Side-chain replacements in a minibinder against an Undibacterium monooxygenase

The target was an antibiotic biosynthesis monooxygenase from Undibacterium, or possibly one domain of it. Its site was largely helical, a nonpolar patch bordered by polar and charged side chains.

Target sequence: MPITKIMFVRAKSGYEETLGSLLLTLVQPSRLESACLGYDLHRATEDPALWFIYQNWNSEEAFNAYMKKAVVRACLRDARHMVEASMNLHPFKMVSQPASSYIDNDHALAA

Starting binder, 65 residues: DKTKVEKVIEILDKILSILLKMGAYALKNGADPKIIEILQKAIHITAKTLDFIEENHEILDKITD

Every structure and binding effect described here was predicted by computation, not measured.

The starting binder engaged the site with two helices. From helix 1, L16 and L20 lay against target A70, A74 and C75, while A24 and L27 covered target S21, L22, L24 and T25. Binder D13 paired with target R77, and binder S17 hydrogen-bonded to target D78. From helix 2, Q40 reached target Q28, A47 and L50 rested on target V71 and A70, and D51, E54 and E55 met target K69, A70 and R73.

Trial 1. The L50M variant was predicted to bind more strongly than the starting design, and it became the running best. Methionine on helix 2 rested on target A70 as leucine had, while binder Q40 lost its hydrogen bond to target Q28. A flexible, unbranched chain may have fitted the small alanine better, although the contacts alone did not explain the gain.

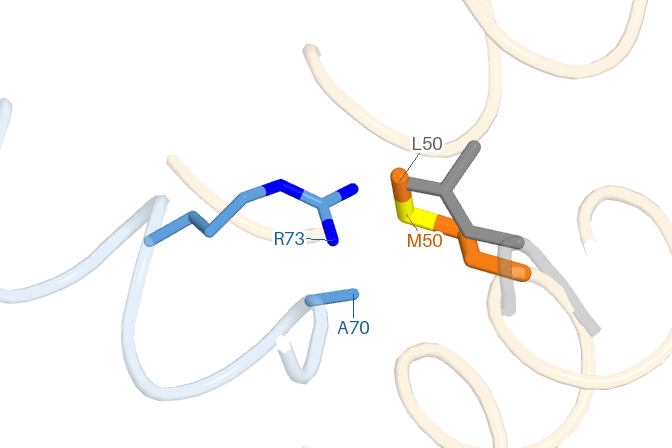
L50M beside target A70 and R73, with the old side chain in gray, the new one in orange and target residues in blue. These views use one predicted model apiece and draw its polar contacts as dashes; the text goes by what most predictions agree on, which may be fewer bonds.

Trial 2. With I43E, the binder was predicted to underperform the running best. The isoleucine on helix 2 had only grazed target V71, and glutamate instead grazed target T25. Little contact was at stake, so the cost may have come from placing an unpaired charge beside a nonpolar surface.

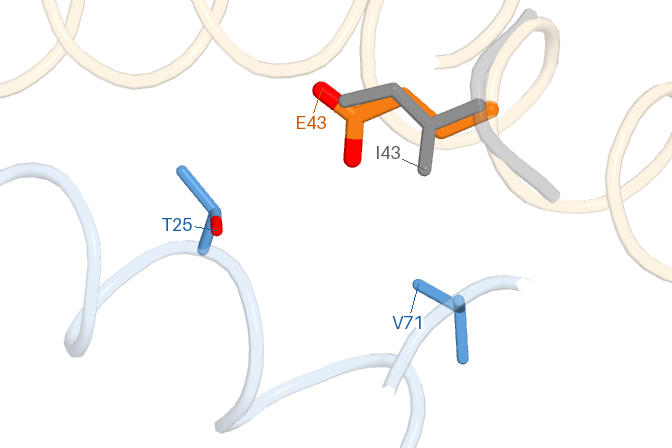
I43E with target T25 and V71.

Trial 3. G23P, K28P and K48R, applied together, yielded a much looser binder in the prediction. Binder position 23 shifted its marginal contact from target T25 to S21. Position 28 lost its hydrogen bond to target T18, and position 48 its salt bridge to target E33. Binder A24 also left target S21 and L22, while binder L20 exchanged target C75 for L22 and T25. Two prolines, which lack backbone hydrogen-bond donors, could have distorted helix 1, but no replacement was tested separately.

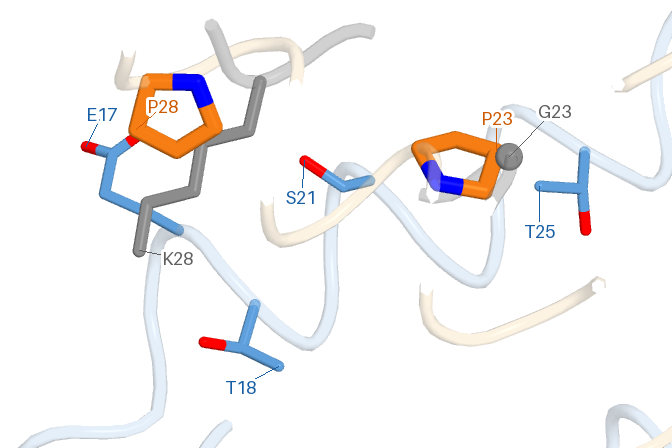
K28P and G23P with target E17, T18, S21 and T25.

Trial 4. For predicted binding, D51Q was strongly detrimental. The aspartate on helix 2 had lain against target K69 and hydrogen-bonded to the backbone of target A70. Glutamine bonded to K69 instead, and binder E55 lost its salt bridge to that lysine. New contacts from binder L16 and Q40 did not compensate, suggesting that a short carboxylate suited this spot, where it could accept a backbone hydrogen bond next to a positive charge.

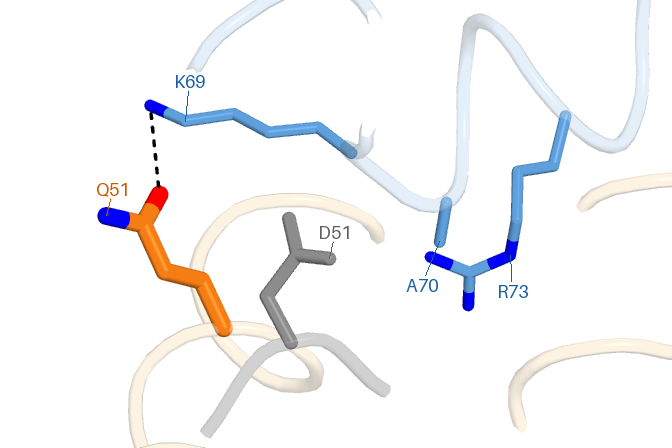
D51Q with target K69, A70 and R73.

Trial 5. The computed effect of M50Y on binding, judged against the running best, was a reduction. Tyrosine still sat on target A70 but found no additional partner. Its rigid ring may have adapted to that surface less readily than methionine.

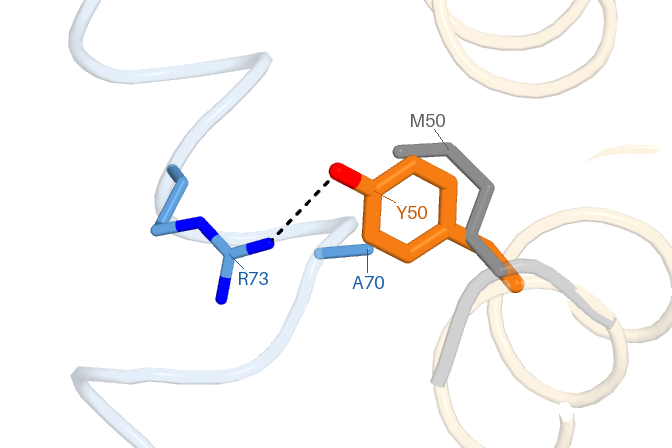
M50Y with target A70 and R73.

Trial 6. S17W, K21N and D51H together were expected to make a far poorer binder than the running best. Previously, binder S17 had hydrogen-bonded to target D78, binder K21 had brushed the same residue, and binder D51 had held target K69 and A70. The variant could not be placed reliably, so its contacts were unknown. Losing the aspartate was a plausible contributor, given trial 4, but the other replacements could also have mattered.

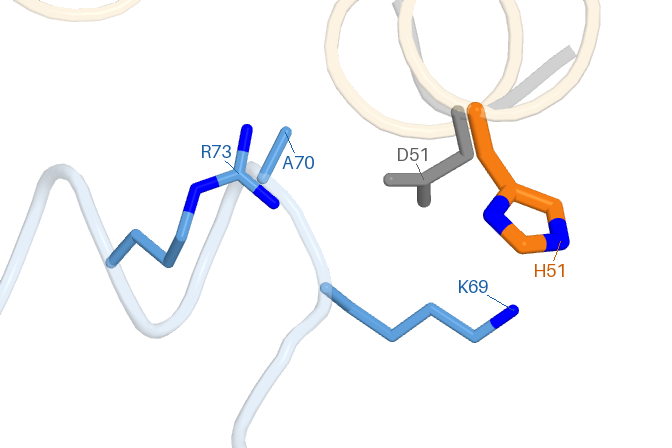
D51H with target K69, A70 and R73, the variant laid onto the earlier design's pose.

Trial 7. The Y25S variant was computed to bind about as strongly as the running best, and it was not kept. Neither side chain at this helix 1 position made a lasting contact with the target, which presumably explained why removing a large ring mattered so little.

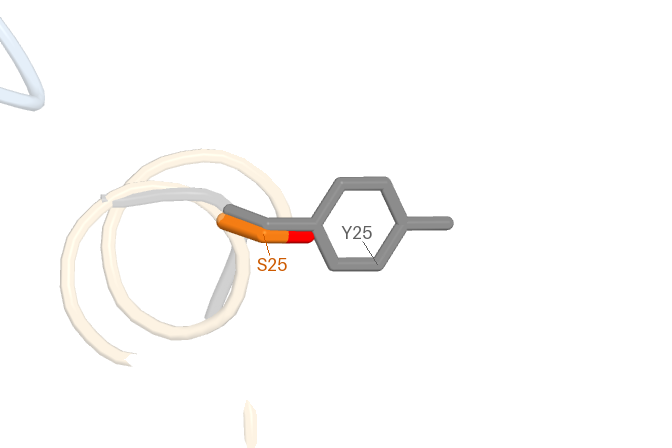
Y25S, with no target residue near enough to be drawn.

Trial 8. Carrying L16N, G23H and E54D, the binder was predicted to underperform the running best by a wide margin. Binder L16 had covered target A70 and A74, binder G23 had skimmed target T25, and binder E54 had paired with target R73. No trustworthy arrangement of the new complex emerged. Lost nonpolar packing, crowding where glycine had been and a shortened acid were all possible causes.

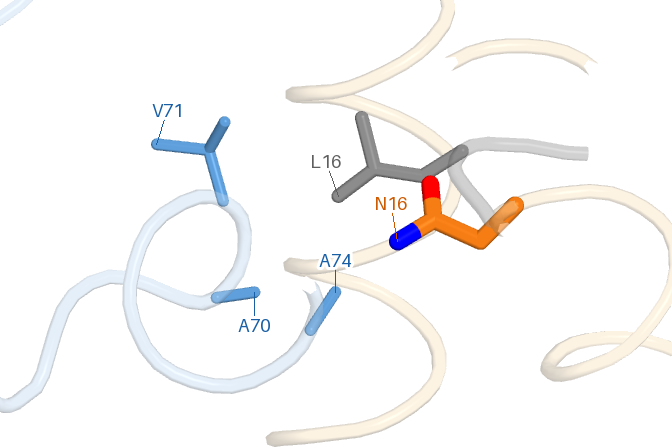
L16N with target A70, V71 and A74.

Trial 9. I43L yielded a binder modelled as roughly equivalent to the running best, so isoleucine stayed. Leucine made fuller contact with target V71, without evident benefit. Taken with trial 2, this suggested that the position tolerated a change of nonpolar shape better than a negative charge.

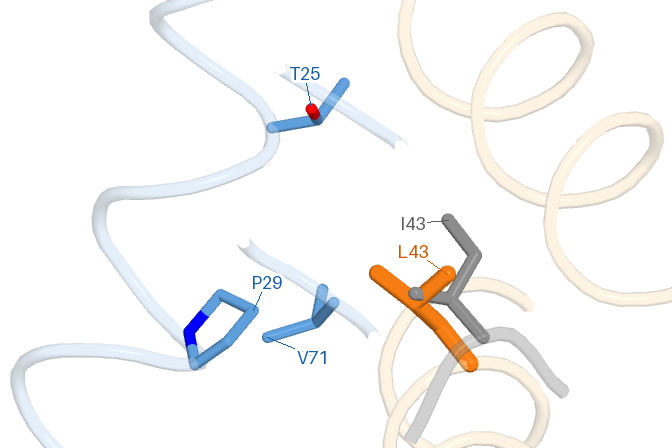
I43L with target T25, P29 and V71.

Trial 10. The combination of K21N, A47V and E54Y was highly detrimental to predicted binding. In the running best, these binder positions had respectively made a glancing contact with target D78, rested on V71 and formed a salt bridge with R73. The variant's placement was too uncertain to interpret. Tyrosine could not supply the negative charge, and valine added bulk with less helix propensity, but neither could be singled out as the cause.

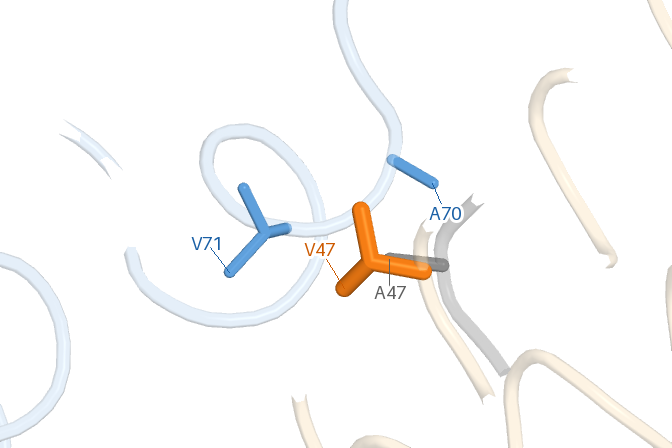
A47V with target A70 and V71.

Trial 11. The expected effect of D51E on binding was a large reduction. Glutamate formed a salt bridge with target K69, but it lost the bond to the target A70 backbone and came near the like charge of target E33. Binder E55 again lost its pairing with K69, and contacts gained by binder L16, K21 and Q40 did not make up the difference. With both glutamine and glutamate faring badly, aspartate's short reach appeared to matter, and charge alone was not enough.

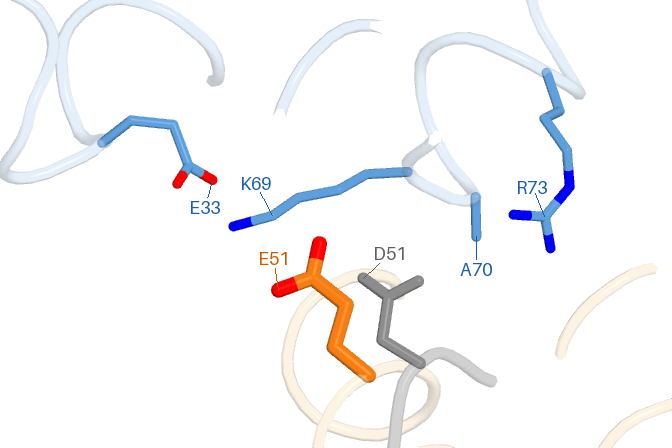
D51E with target E33, K69, A70 and R73.

Trial 12. K28N was predicted to give a poorer binder than the running best. The lysine on helix 1 had hydrogen-bonded to target T18, whereas the shorter asparagine bonded to target S21. Reach to T18, or a positive charge in the neighborhood of target E17, may have been worth more than the substitute bond.

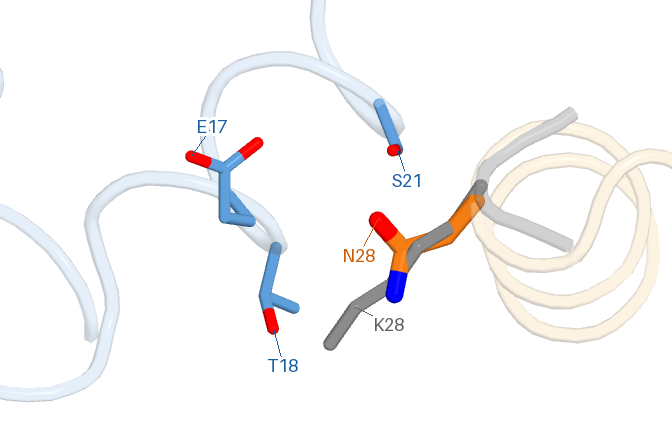
K28N with target E17, T18 and S21.

Trial 13. The A47I variant was expected to bind far less strongly. Isoleucine on helix 2 kept the contact with target V71 and added target P29, and binder L16, L20 and K21 also gained contacts. However, binder L20 left target C75, and binder D51 lost both target K69 and the A70 backbone. The larger side chain seemed to prop helix 2 out of position, sacrificing interactions more valuable than those it created.

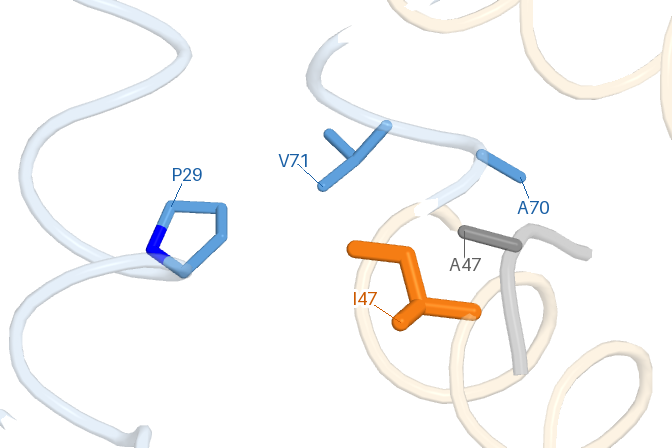
A47I with target P29, A70 and V71.

Trial 14. With M50F, the binder was computed to underperform the running best. Phenylalanine lay on target A70 as methionine had. Because it fell short as tyrosine did, the aromatic ring was a likelier difficulty than tyrosine's hydroxyl.

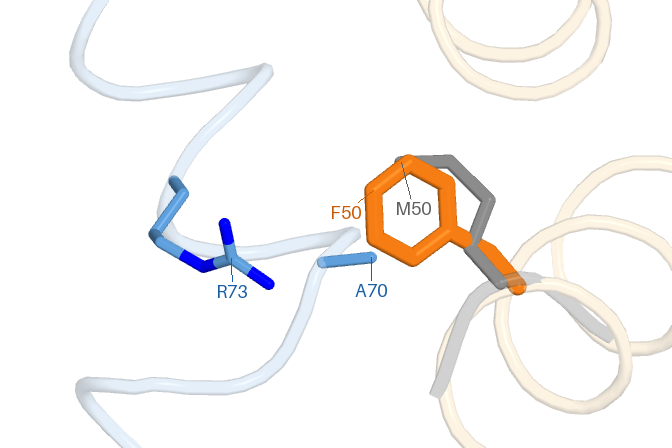
M50F with target A70 and R73.

Trial 15. L27Y yielded a tighter predicted binder and joined M50 in the running best. Tyrosine on helix 1 preserved leucine's contacts with target L24 and T25 and extended onto target S21, to which the backbone of binder K28 now hydrogen-bonded. A broad ring with a polar tip plausibly suited this partly polar helical face.

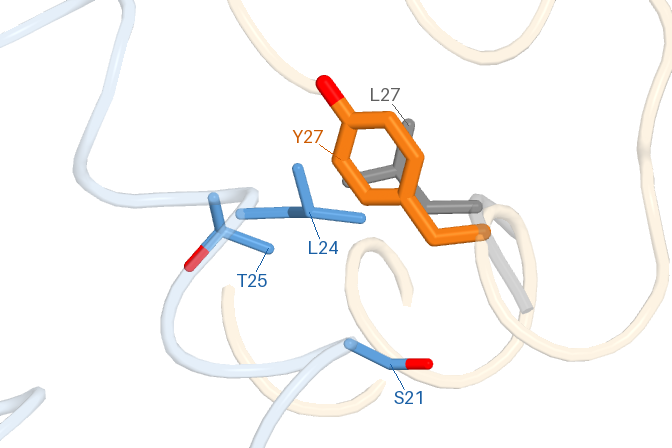
L27Y with target S21, L24 and T25.

Trial 16. For modelled binding, K28R was neutral, and the running best stood. Arginine retained the hydrogen bond to target T18 and leaned against target E17, but the bond from its backbone to target S21 was absent. The gain and loss may have offset each other, with either long, basic side chain serving similarly.

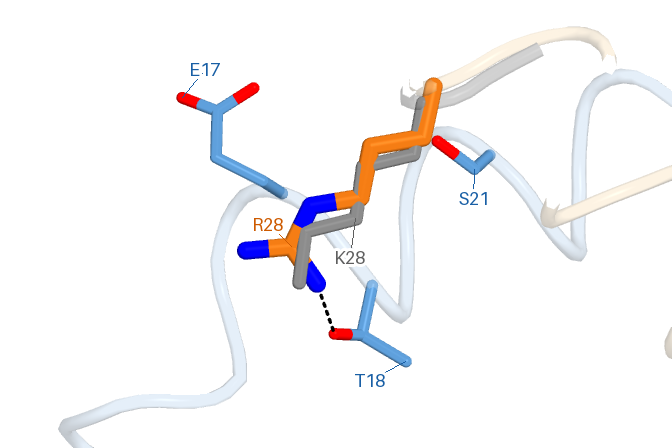
K28R with target E17, T18 and S21.

Trial 17. The joint effect of K28R, H44L and I59E on predicted binding was an improvement, and all three were carried forward. Binder R28 contacted target E17 and T18 as in trial 16, this time keeping its backbone bond to target S21. On helix 2, H44 had touched target L32, whereas L44 settled on the nonpolar ring of target P29. Binder position 59 had no persistent target contact before or after. Since K28R alone had been neutral, the gain presumably required at least one of the other replacements.

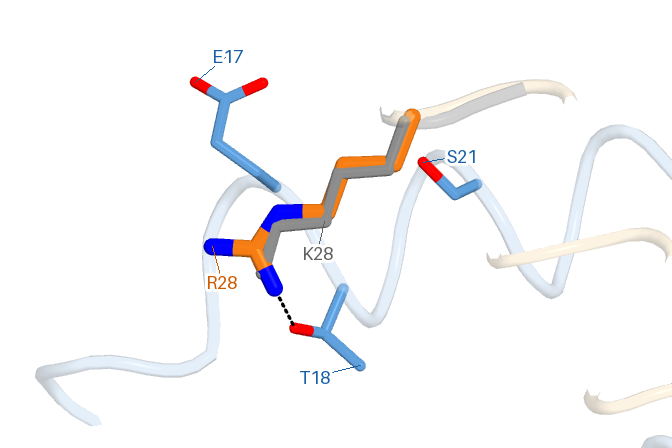
K28R beside target E17, T18 and S21.

Trial 18. L20F, Y27L and E54N together were predicted to make a much poorer binder than the running best. Phenylalanine spread beyond target A74 and C75 onto L22, T25, L26 and V71. Meanwhile, binder position 27 lost target S21, and position 54 lost its salt bridge to target R73. The bridges from binder K21 and E55 to target D78 and K69 also disappeared, as did the packing of binder Q40 against target T25. Reversing the earlier tyrosine gain probably contributed, and central bulk may have disturbed the surrounding charge pairs, but the effects were not separated.

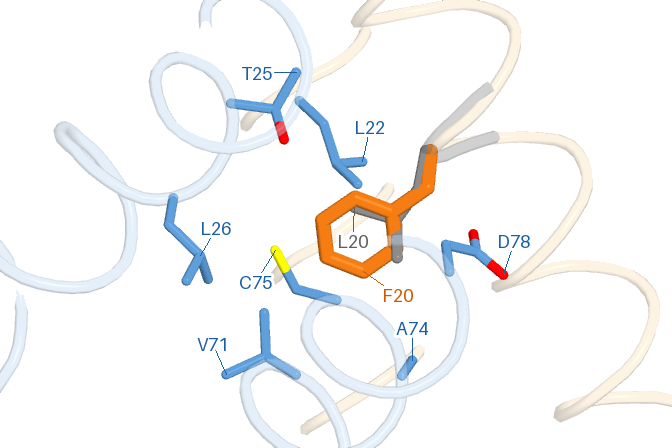
L20F with target L22, T25, L26, V71, A74, C75 and D78.

The best design overall came from trial 17. It carried L27Y, K28R, H44L, L50M and I59E, had a confidently modelled interface, and was predicted to bind far better than the start.

Final binder sequence: DKTKVEKVIEILDKILSILLKMGAYAYRNGADPKIIEILQKAILITAKTMDFIEENHEELDKITD

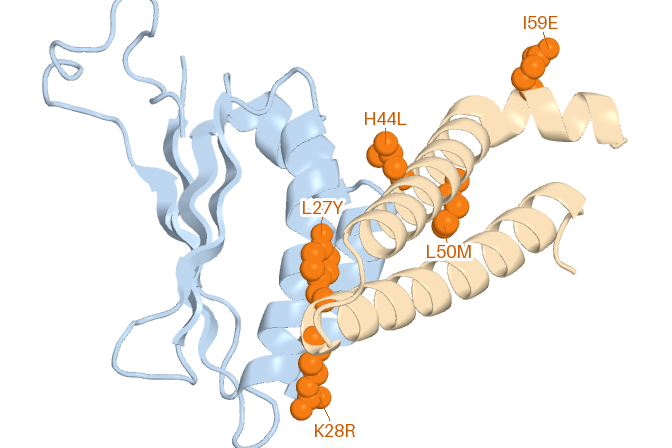
The whole final complex, with the target in pale blue, the binder in pale orange and side chains that differ from the start as orange spheres.

Against this target, the predictions favored a nonpolar center of modestly sized side chains, with binder L16 and L20 over target A70, A74 and C75, and binder A24 over target S21 and L22. Binder position 47 did best as a small alanine against target V71, and position 50 as a flexible methionine against target A70. Toward the edge, the predictions favored tyrosine at binder position 27, across target S21, L24 and T25, and a long basic residue at 28, reaching target T18. Binder L44 on target P29 belonged to a favorable combination but was never tested alone.

Around that center, the favored design paired binder D13, K21, E54 and E55 with target R77, D78, R73 and K69, respectively, while binder Q40 bonded to the backbone of target T25. The clearest polar preference was for aspartate at binder position 51, bonded to the target A70 backbone. The predictions argued against lengthening that residue, or giving the binder bulk at 47, an aromatic ring at 50, an acid at 43 or a short neutral residue at 28. Less directly, they disfavored prolines in helix 1 and the loss of binder E54. Extra contacts did not improve predicted binding when they came at the expense of the polar interactions around target K69 and A70.